User: The target is a DUF2505 domain-containing protein from Amycolatopsis taiwanensis, possibly just one domain of it. What site does this 66-residue minibinder face?

Target: MAFPIEHRAEFTQSLAEVFTALSDRDALQTRLDAIGGINARVATYSHEGDQWSFLLRQGVGADKLPSFVRALHSGDIVVEREQTWARTGEKYTGTEKATVGPIPGDITARSELFVEGDVTVLRVDGEVKIRIPLIGGRFEGFVAGEVTKLLQRETEFTAQWLAAR

Starting binder: DESSLSLSTLLLFIFILFLIFADSEEDFEELKEAFREIAEENAENGGFDVDEAMEAFDEFVEEYKQ

The two are predicted to dock like this:
Amino acid sequence: MAFPIEHRAEFTQSLAEVFTALSDRDALQTRLDAIGGINARVATYSHEGDQWSFLLRQGVGADKLPSFVRALHSGDIVVEREQTWARTGEKYTGTEKATVGPIPGDITARSELFVEGDVTVLRVDGEVKIRIPLIGGRFEGFVAGEVTKLLQRETEFTAQWLAAR
Amino acid sequence: DESSLSLSTLLLFIFILFLIFADSEEDFEELKEAFREIAEENAENGGFDVDEAMEAFDEFVEEYKQ
Repeated sequence: MAFPIEHRAEFTQSLAEVFTALSDRDALQTRLDAIGGINARVATYSHEGDQWSFLLRQGVGADKLPSFVRALHSGDIVVEREQTWARTGEKYTGTEKATVGPIPGDITARSELFVEGDVTVLRVDGEVKIRIPLIGGRFEGFVAGEVTKLLQRETEFTAQWLAAR
Repeated sequence: DESSLSLSTLLLFIFILFLIFADSEEDFEELKEAFREIAEENAENGGFDVDEAMEAFDEFVEEYKQ
């Protein structure tokens, strides 16, 4: 079973301006520096035609983990976020898949960026799935709540970044 | 994939969730309640003892906050 994520944000800037804030490599890194986790960075970035693909990576080095963690998990604790965007007619559509260290599961989402009236709208619909029988749902709920808070912070950052332009 | 849940594995996942997501006392309390629910459900299925699990959780959180 999976736990849903829903998020909607509105911006007063144009579709192109908002998409630049969401897809520009320097804008992505600036957001990660401001609200990303430890060592958050754009690991890969590609833009070909009407398609964009990003890999965002963050985490904690093994040398900074307590001994009980190192006894149970070798290596760094890594969060990877794979993101894509495509221009589709008068809107942009996106996908995301994120994984969190050794926790079995993933966070997935689909996004749309489009104009509605005189605002640009970002919609995100996703889910958290943790593959631990019987008990994964409780962790799914907690993670979904935290991801929703992160999406709100990212929206606020994006709005401030755009207002400063 | 986990074939069975151990207390140490559960504590590892809790630590990772604290490490990645929790940044307030409200987040810690929310995760503690989730952990309690899991421990209670696990105990019903013949898993680890709830009182022992909550004691381990409290010690674990104290180490994390150090």

Model: A largely hydrophobic one, including target F68, L72, I103, F139 and F142, bordered by charged R138, E146, K149 and R153. The binder's first helix supplies most contacts, its second lies by target R138 and F142, and its third reaches target F68. All structures and outcomes here are computed, not measured.

User: Binder loop residue E2 grazes target P133, while first-helix F21 sits against target V100, F142, V143 and E146. Does E2->A + F21->R compromise binding relative to the start?

Model: Yes, predicted binding suffers, and no reliable pose emerges. A charge among those nonpolar residues is a plausible cause, though the substitutions aren't separated.

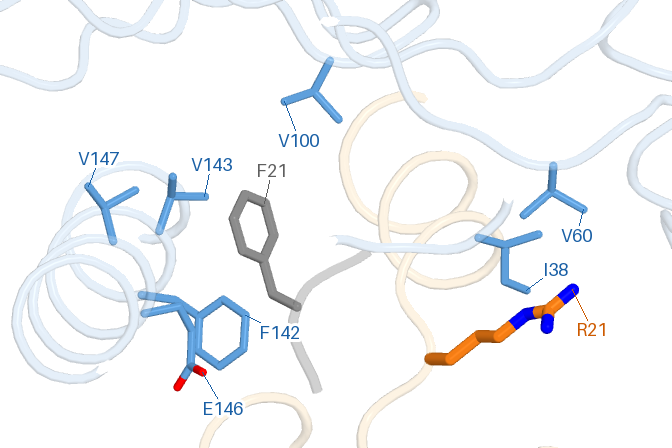
F21->R laid onto the earlier pose near target V100, F142 and V143, with the old side chain gray, the new orange and target residues blue. Throughout, dashed lines are the polar contacts of just the one model drawn; the text goes by what most predictions agree on, which may be fewer bonds.

User: First-helix I16 touches target I77, P102 and I103; third-helix Y64 has no lasting contact. Is I16->T + Y64->F favourable or unfavourable?

Model: Favourable in the prediction, making this variant the current lead. The smaller T16 keeps target P102 and I103, binder L12 gains P102, and F64 finds no steady partner. Neither substitution can be credited alone.

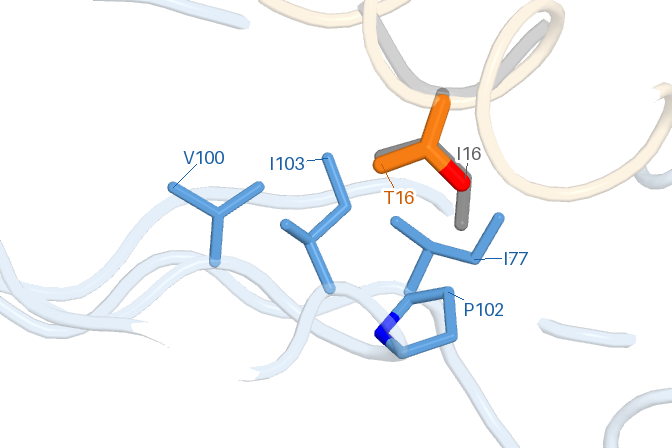
I16->T beside target I77, P102 and I103.

User: Tell me if F21->K, against target V100, F142, V143 and E146, compromises binding.

Model: Yes, predicted binding is severely compromised, with no dependable pose. This lone substitution suggests that a flexible, charged chain cannot replace the ring's packing, even with target E146 nearby.

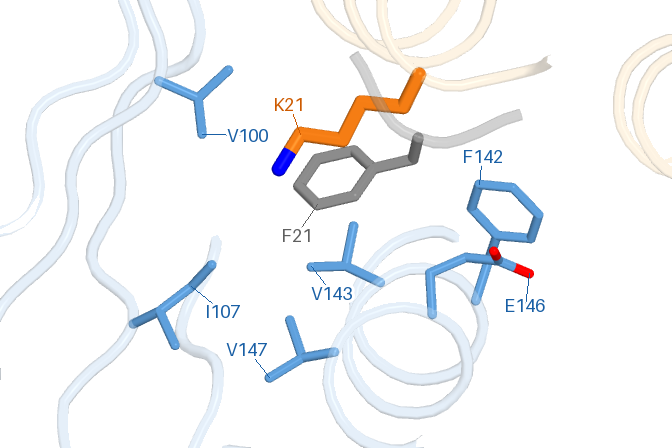
F21->K laid onto the earlier pose near target F142, V143 and E146.

User: In the binder's loops, S6 has no steady contact, and D23 pairs with target R153 near E146. What happens with S6->K + D23->R?

Model: Predicted binding weakens. K6 finds no partner, R23 faces the like charge of target R153, and binder E41 loses its salt bridge to target R138. Trading attraction for repulsion at position 23 probably contributes.

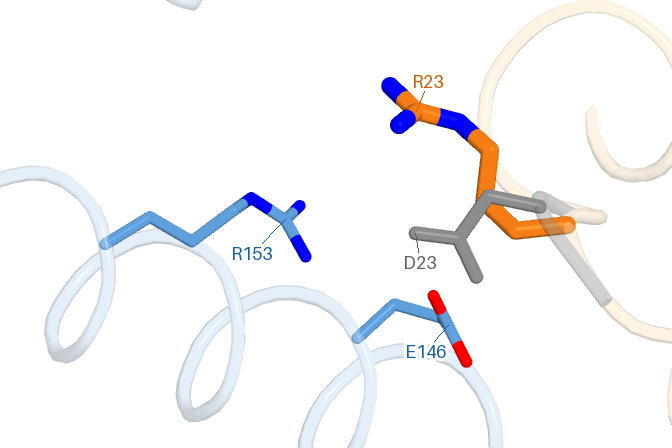
D23->R beside target E146 and R153.

User: First-helix I14 rests on target F139. Does I14->V compromise binding relative to the current lead?

Model: No, it is predicted to match the lead, which stays. Valine still reaches F139, so the extra methyl seems dispensable. Binder L5 and A34 gain target I132 and R138 respectively, while binder E41 loses its salt bridge.

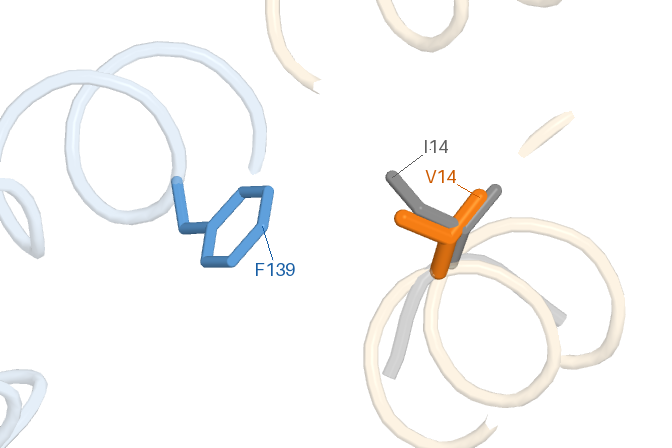
I14->V beside target F139.

User: In the first helix, L11 lacks a steady contact and F15 meets target P66 and V69. Is L11->M + F15->I favourable or unfavourable?

Model: Unfavourable, as modelled. Both new side chains reach target F68, and I15 keeps V69 but misses P66. The added contacts may not make up for the ring.

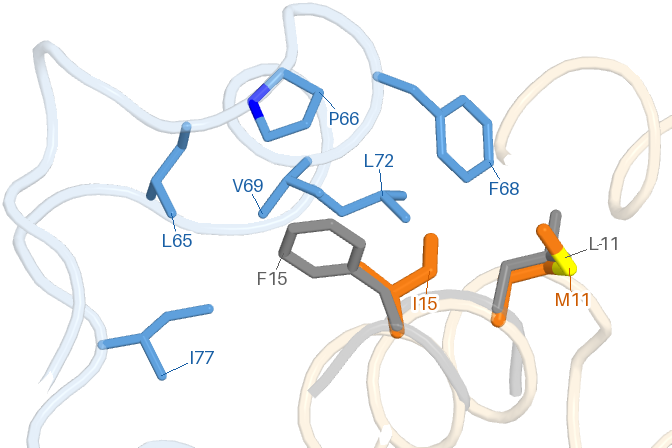
L11->M + F15->I near target P66, F68 and V69.

User: Second-helix A34 touches target F139, and binder F21 occupies the patch around target V143. Tell me if F21->I + A34->Y compromises binding.

Model: Yes, predicted binding drops sharply, without a trustworthy pose. Isoleucine may fit the patch poorly, tyrosine may crowd F139, or both.

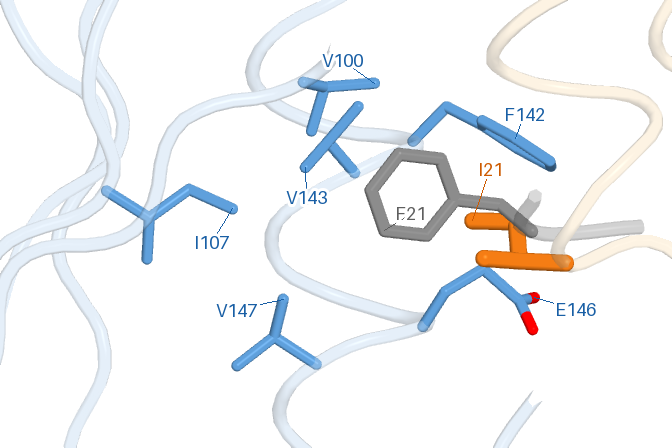
F21->I laid onto the earlier pose near target V100, F142 and V143.

User: What happens with D23->V alone, at the loop residue pairing with target R153?

Model: Computed binding gets weaker. V23 touches target F142, and among other shifts binder F21 loses target V100 and F142. Both replacements of D23 remove its salt bridge, suggesting that pairing matters.

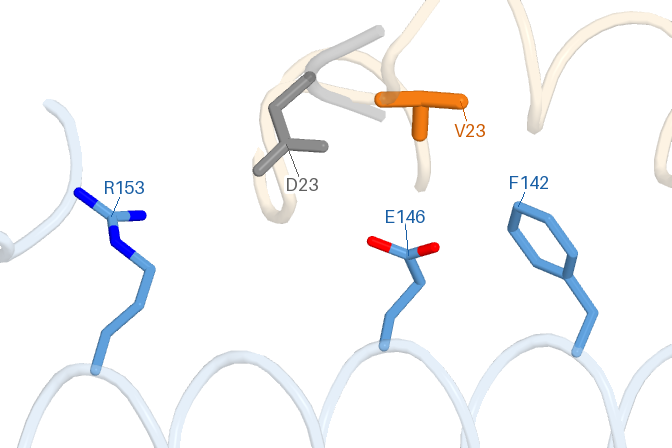
D23->V near target F142, E146 and R153.

User: First-helix I20 contacts target I77 and V79, next to F21 on its hydrophobic patch. Does I20->L + F21->V compromise binding?

Model: Yes, heavily in the prediction, leaving no credible pose. Every variant replacing F21 has fared worse, so hydrophobicity without the ring may be insufficient, though L20 could share the blame.

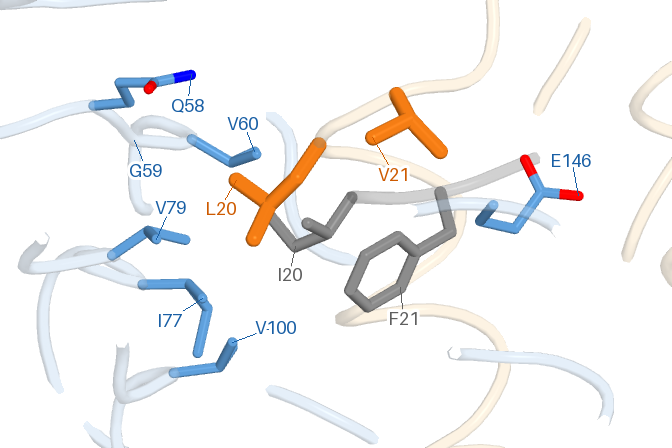
I20->L + F21->V near target I77, V79 and V100.

User: First-helix S8 touches target L72, and second-helix E30 touches target F142. Is S8->K + E30->K favourable or unfavourable?

Model: Neither; the prediction looks neutral, and the lead is unchanged. Both lysines keep those contacts. K30 approaches the like charge of target K149, perhaps offset by binder L10 and F13 settling against target F139.

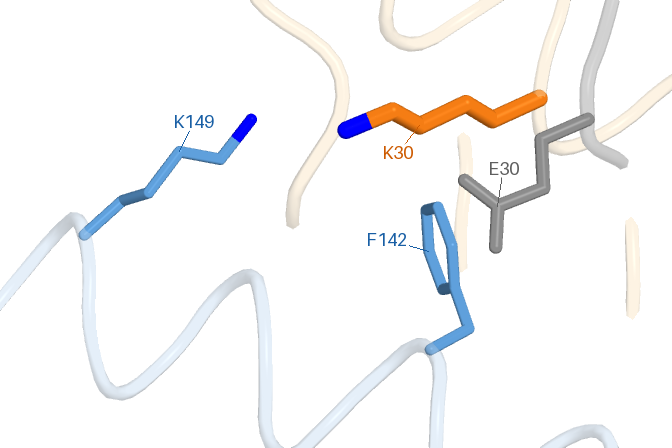
E30->K beside target F142 and K149.

User: Binder S8 meets target L72, while nearby L10 only brushes target I135 and F139. Tell me if S8->F + L10->V compromises binding.

Model: Yes, modelled binding is compromised. The pose is too uncertain for contacts to explain why.

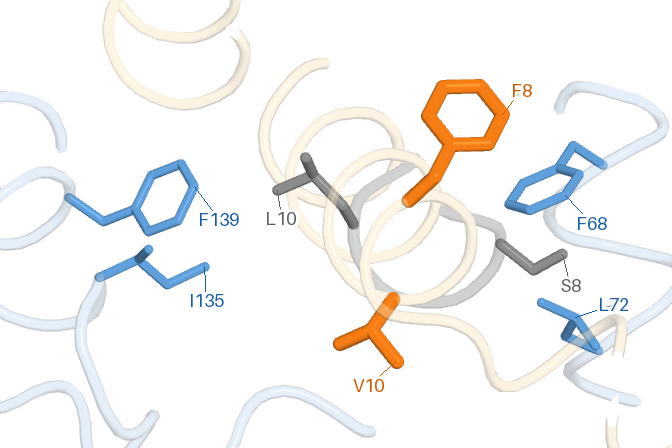
S8->F + L10->V near target F68, L72, I135 and F139.

User: Second-helix E41 pairs with target R138. What happens with S8->V + E41->Q, which also alters the contact with target L72?

Model: Predicted binding gets much weaker, with no reliable pose. That salt bridge vanished harmlessly with I14->V, so its loss seems an incomplete explanation. Branched valine might suit the start of the helix poorly.

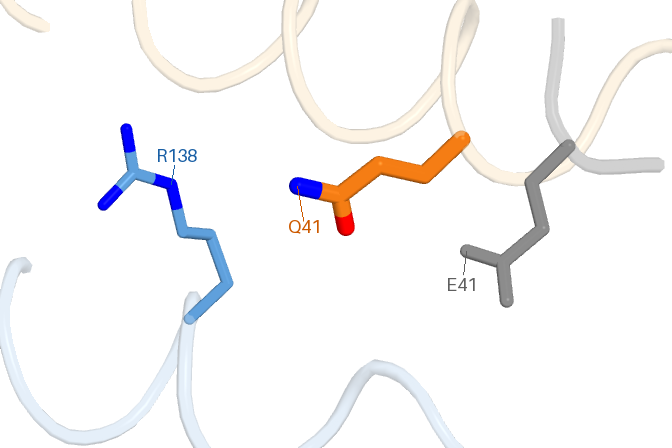
E41->Q beside target R138.

User: First-helix F13 lies against target I103, P104 and I132. Does F13->V compromise binding?

Model: No, it roughly matches the current lead in the prediction and isn't carried forward. V13 keeps I132 and, along with binder L10, gains target F139, which may compensate for the missing ring.

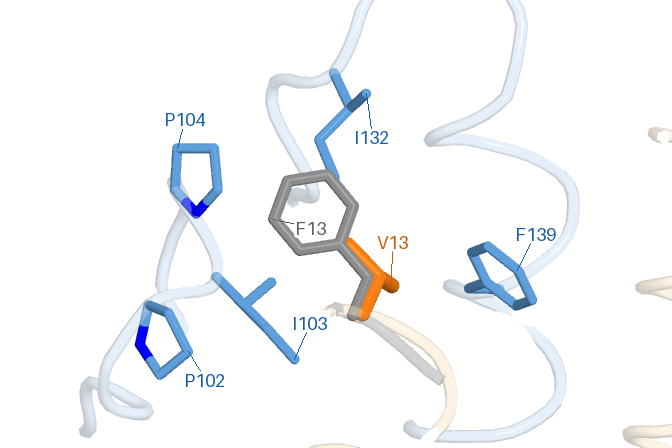
F13->V near target I103, P104, I132 and F139.

User: Binder L12 touches target L72, H73 and P102, beside F13 on target I103, P104 and I132. Is L12->F + F13->W favourable or unfavourable?

Model: Unfavourable by prediction, and the binder cannot be placed with confidence. Enlarging both neighbours may overcrowd these target loops.

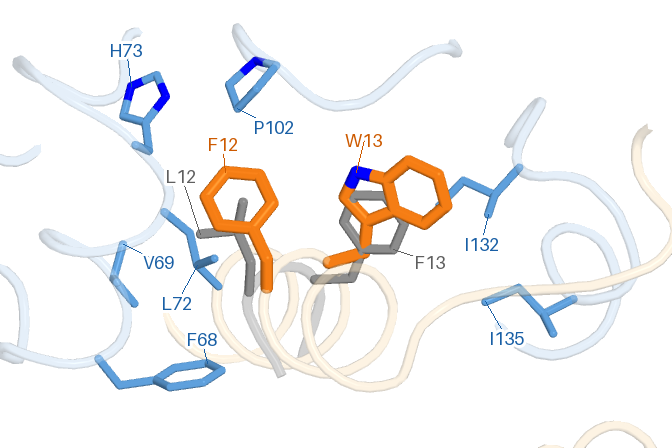
L12->F + F13->W near target L72, H73, P102 and I132.

User: Tell me if E30->R, at the residue leaning on target F142, compromises binding.

Model: Yes, binding is expected to weaken. R30 keeps F142 and bridges to target E146, near positive K149, but binder F21 and D27 lose F142. Since lysine was tolerated here alongside S8->K, disturbed packing seems likelier than charge alone.

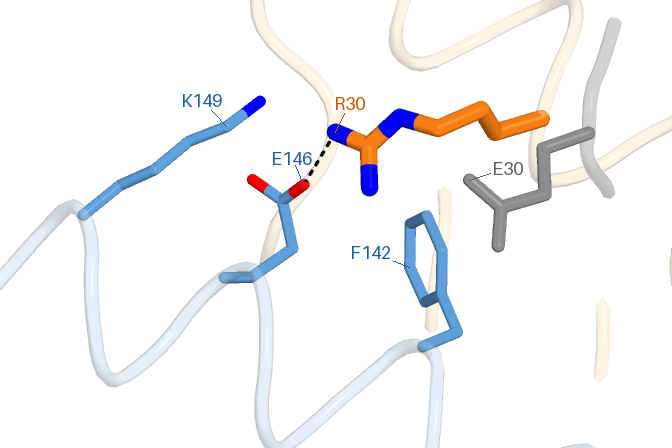
E30->R beside target F142, E146 and K149.

User: First-helix L17 contacts target I103 and F139. What happens with L17->V?

Model: Predicted binding declines, and no dependable pose appears. Valine may be too short to span those residues, and it favours helices less than leucine does.

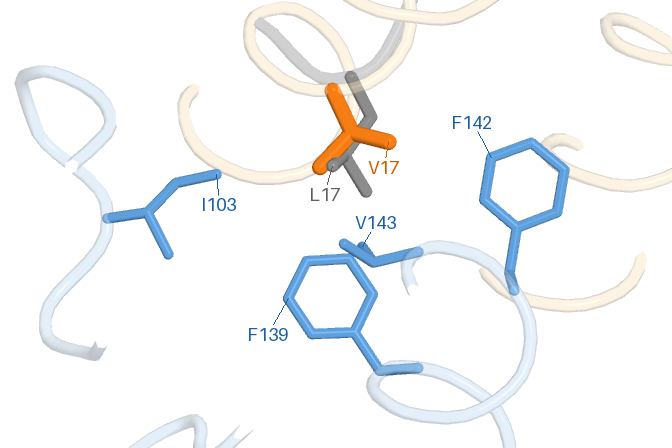
L17->V near target I103, F139 and F142.

User: In the second helix, D27 touches target F142 and pairs with K149, close to acidic E146; binder I38 meets target I135, R138 and F139. Does D27->S + I38->V compromise binding?

Model: No, it's a predicted improvement and becomes the current lead. S27 hydrogen-bonds to E146, while V38 keeps the same partners. Replacing repulsion with a hydrogen bond may outweigh the lost salt bridge, though neither substitution is isolated.

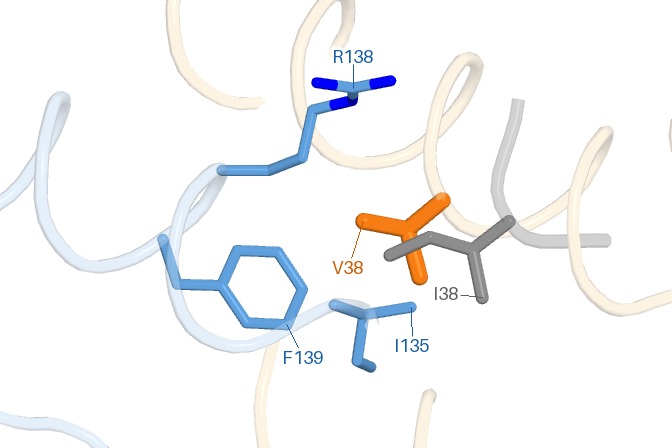
Binder I38->V beside target I135, R138 and F139.

User: Third-helix F60 rests on target F68. Is F60->L favourable or unfavourable?

Model: Favourable, as computed, so this variant takes the lead. L60 touches both P66 and F68 on the target. Binder S8 and L11 gain F68 as F15 loses it, and binder E63 regains P66. The smaller side chain may let the helices settle around this ridge.

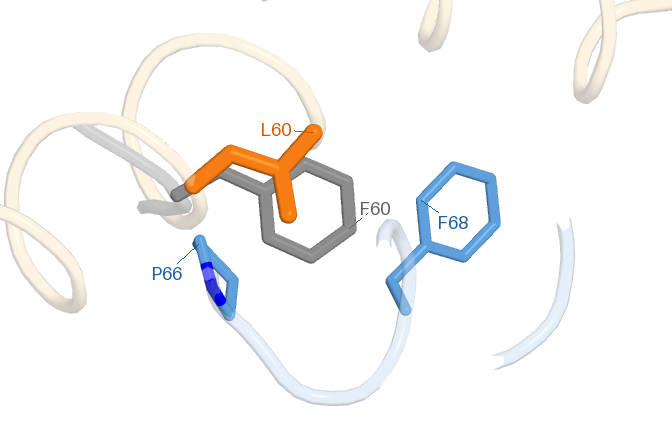
F60->L beside target P66 and F68.

User: Which design is best overall, and what does this target want?

Model: The best carries I16->T + D27->S + I38->V + F60->L + Y64->F, with a confidently modelled interface and far better predicted binding than the start.

Final binder: DESSLSLSTLLLFIFTLFLIFADSEESFEELKEAFREVAEENAENGGFDVDEAMEAFDELVEEFKQ

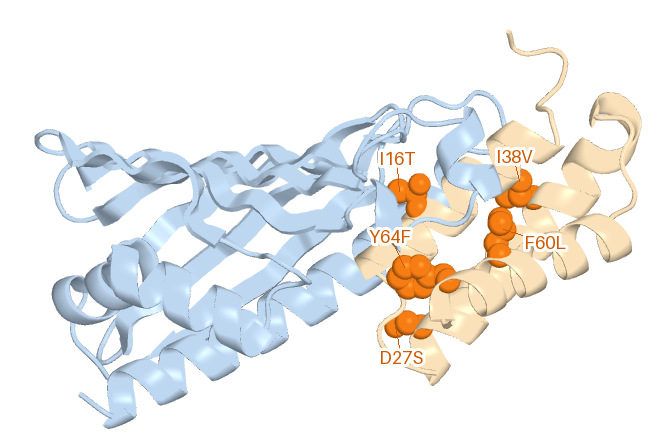
The final complex, with the target pale blue, the binder pale orange and side chains differing from the start as orange spheres.

The predictions favour a largely hydrophobic first helix, with phenylalanine at 21 against target F142 and V143, and leucine at 17 against target I103 and F139. Binder positions 13, 14 and 38 accept valine, and 16 accepts threonine. Leucine at 60 suits target P66 and F68.

At the charged rim, they favour aspartate at 23 facing target R153, and possibly a small, neutral hydrogen-bonding residue at 27 facing target E146. They argue against charged or smaller aliphatic residues at 21, valine at 17, arginine at 30, and enlarging 12 and 13 together. Hydrophobic replacements at 8 and removing the ring at 15 also look risky, though that evidence comes only from paired substitutions.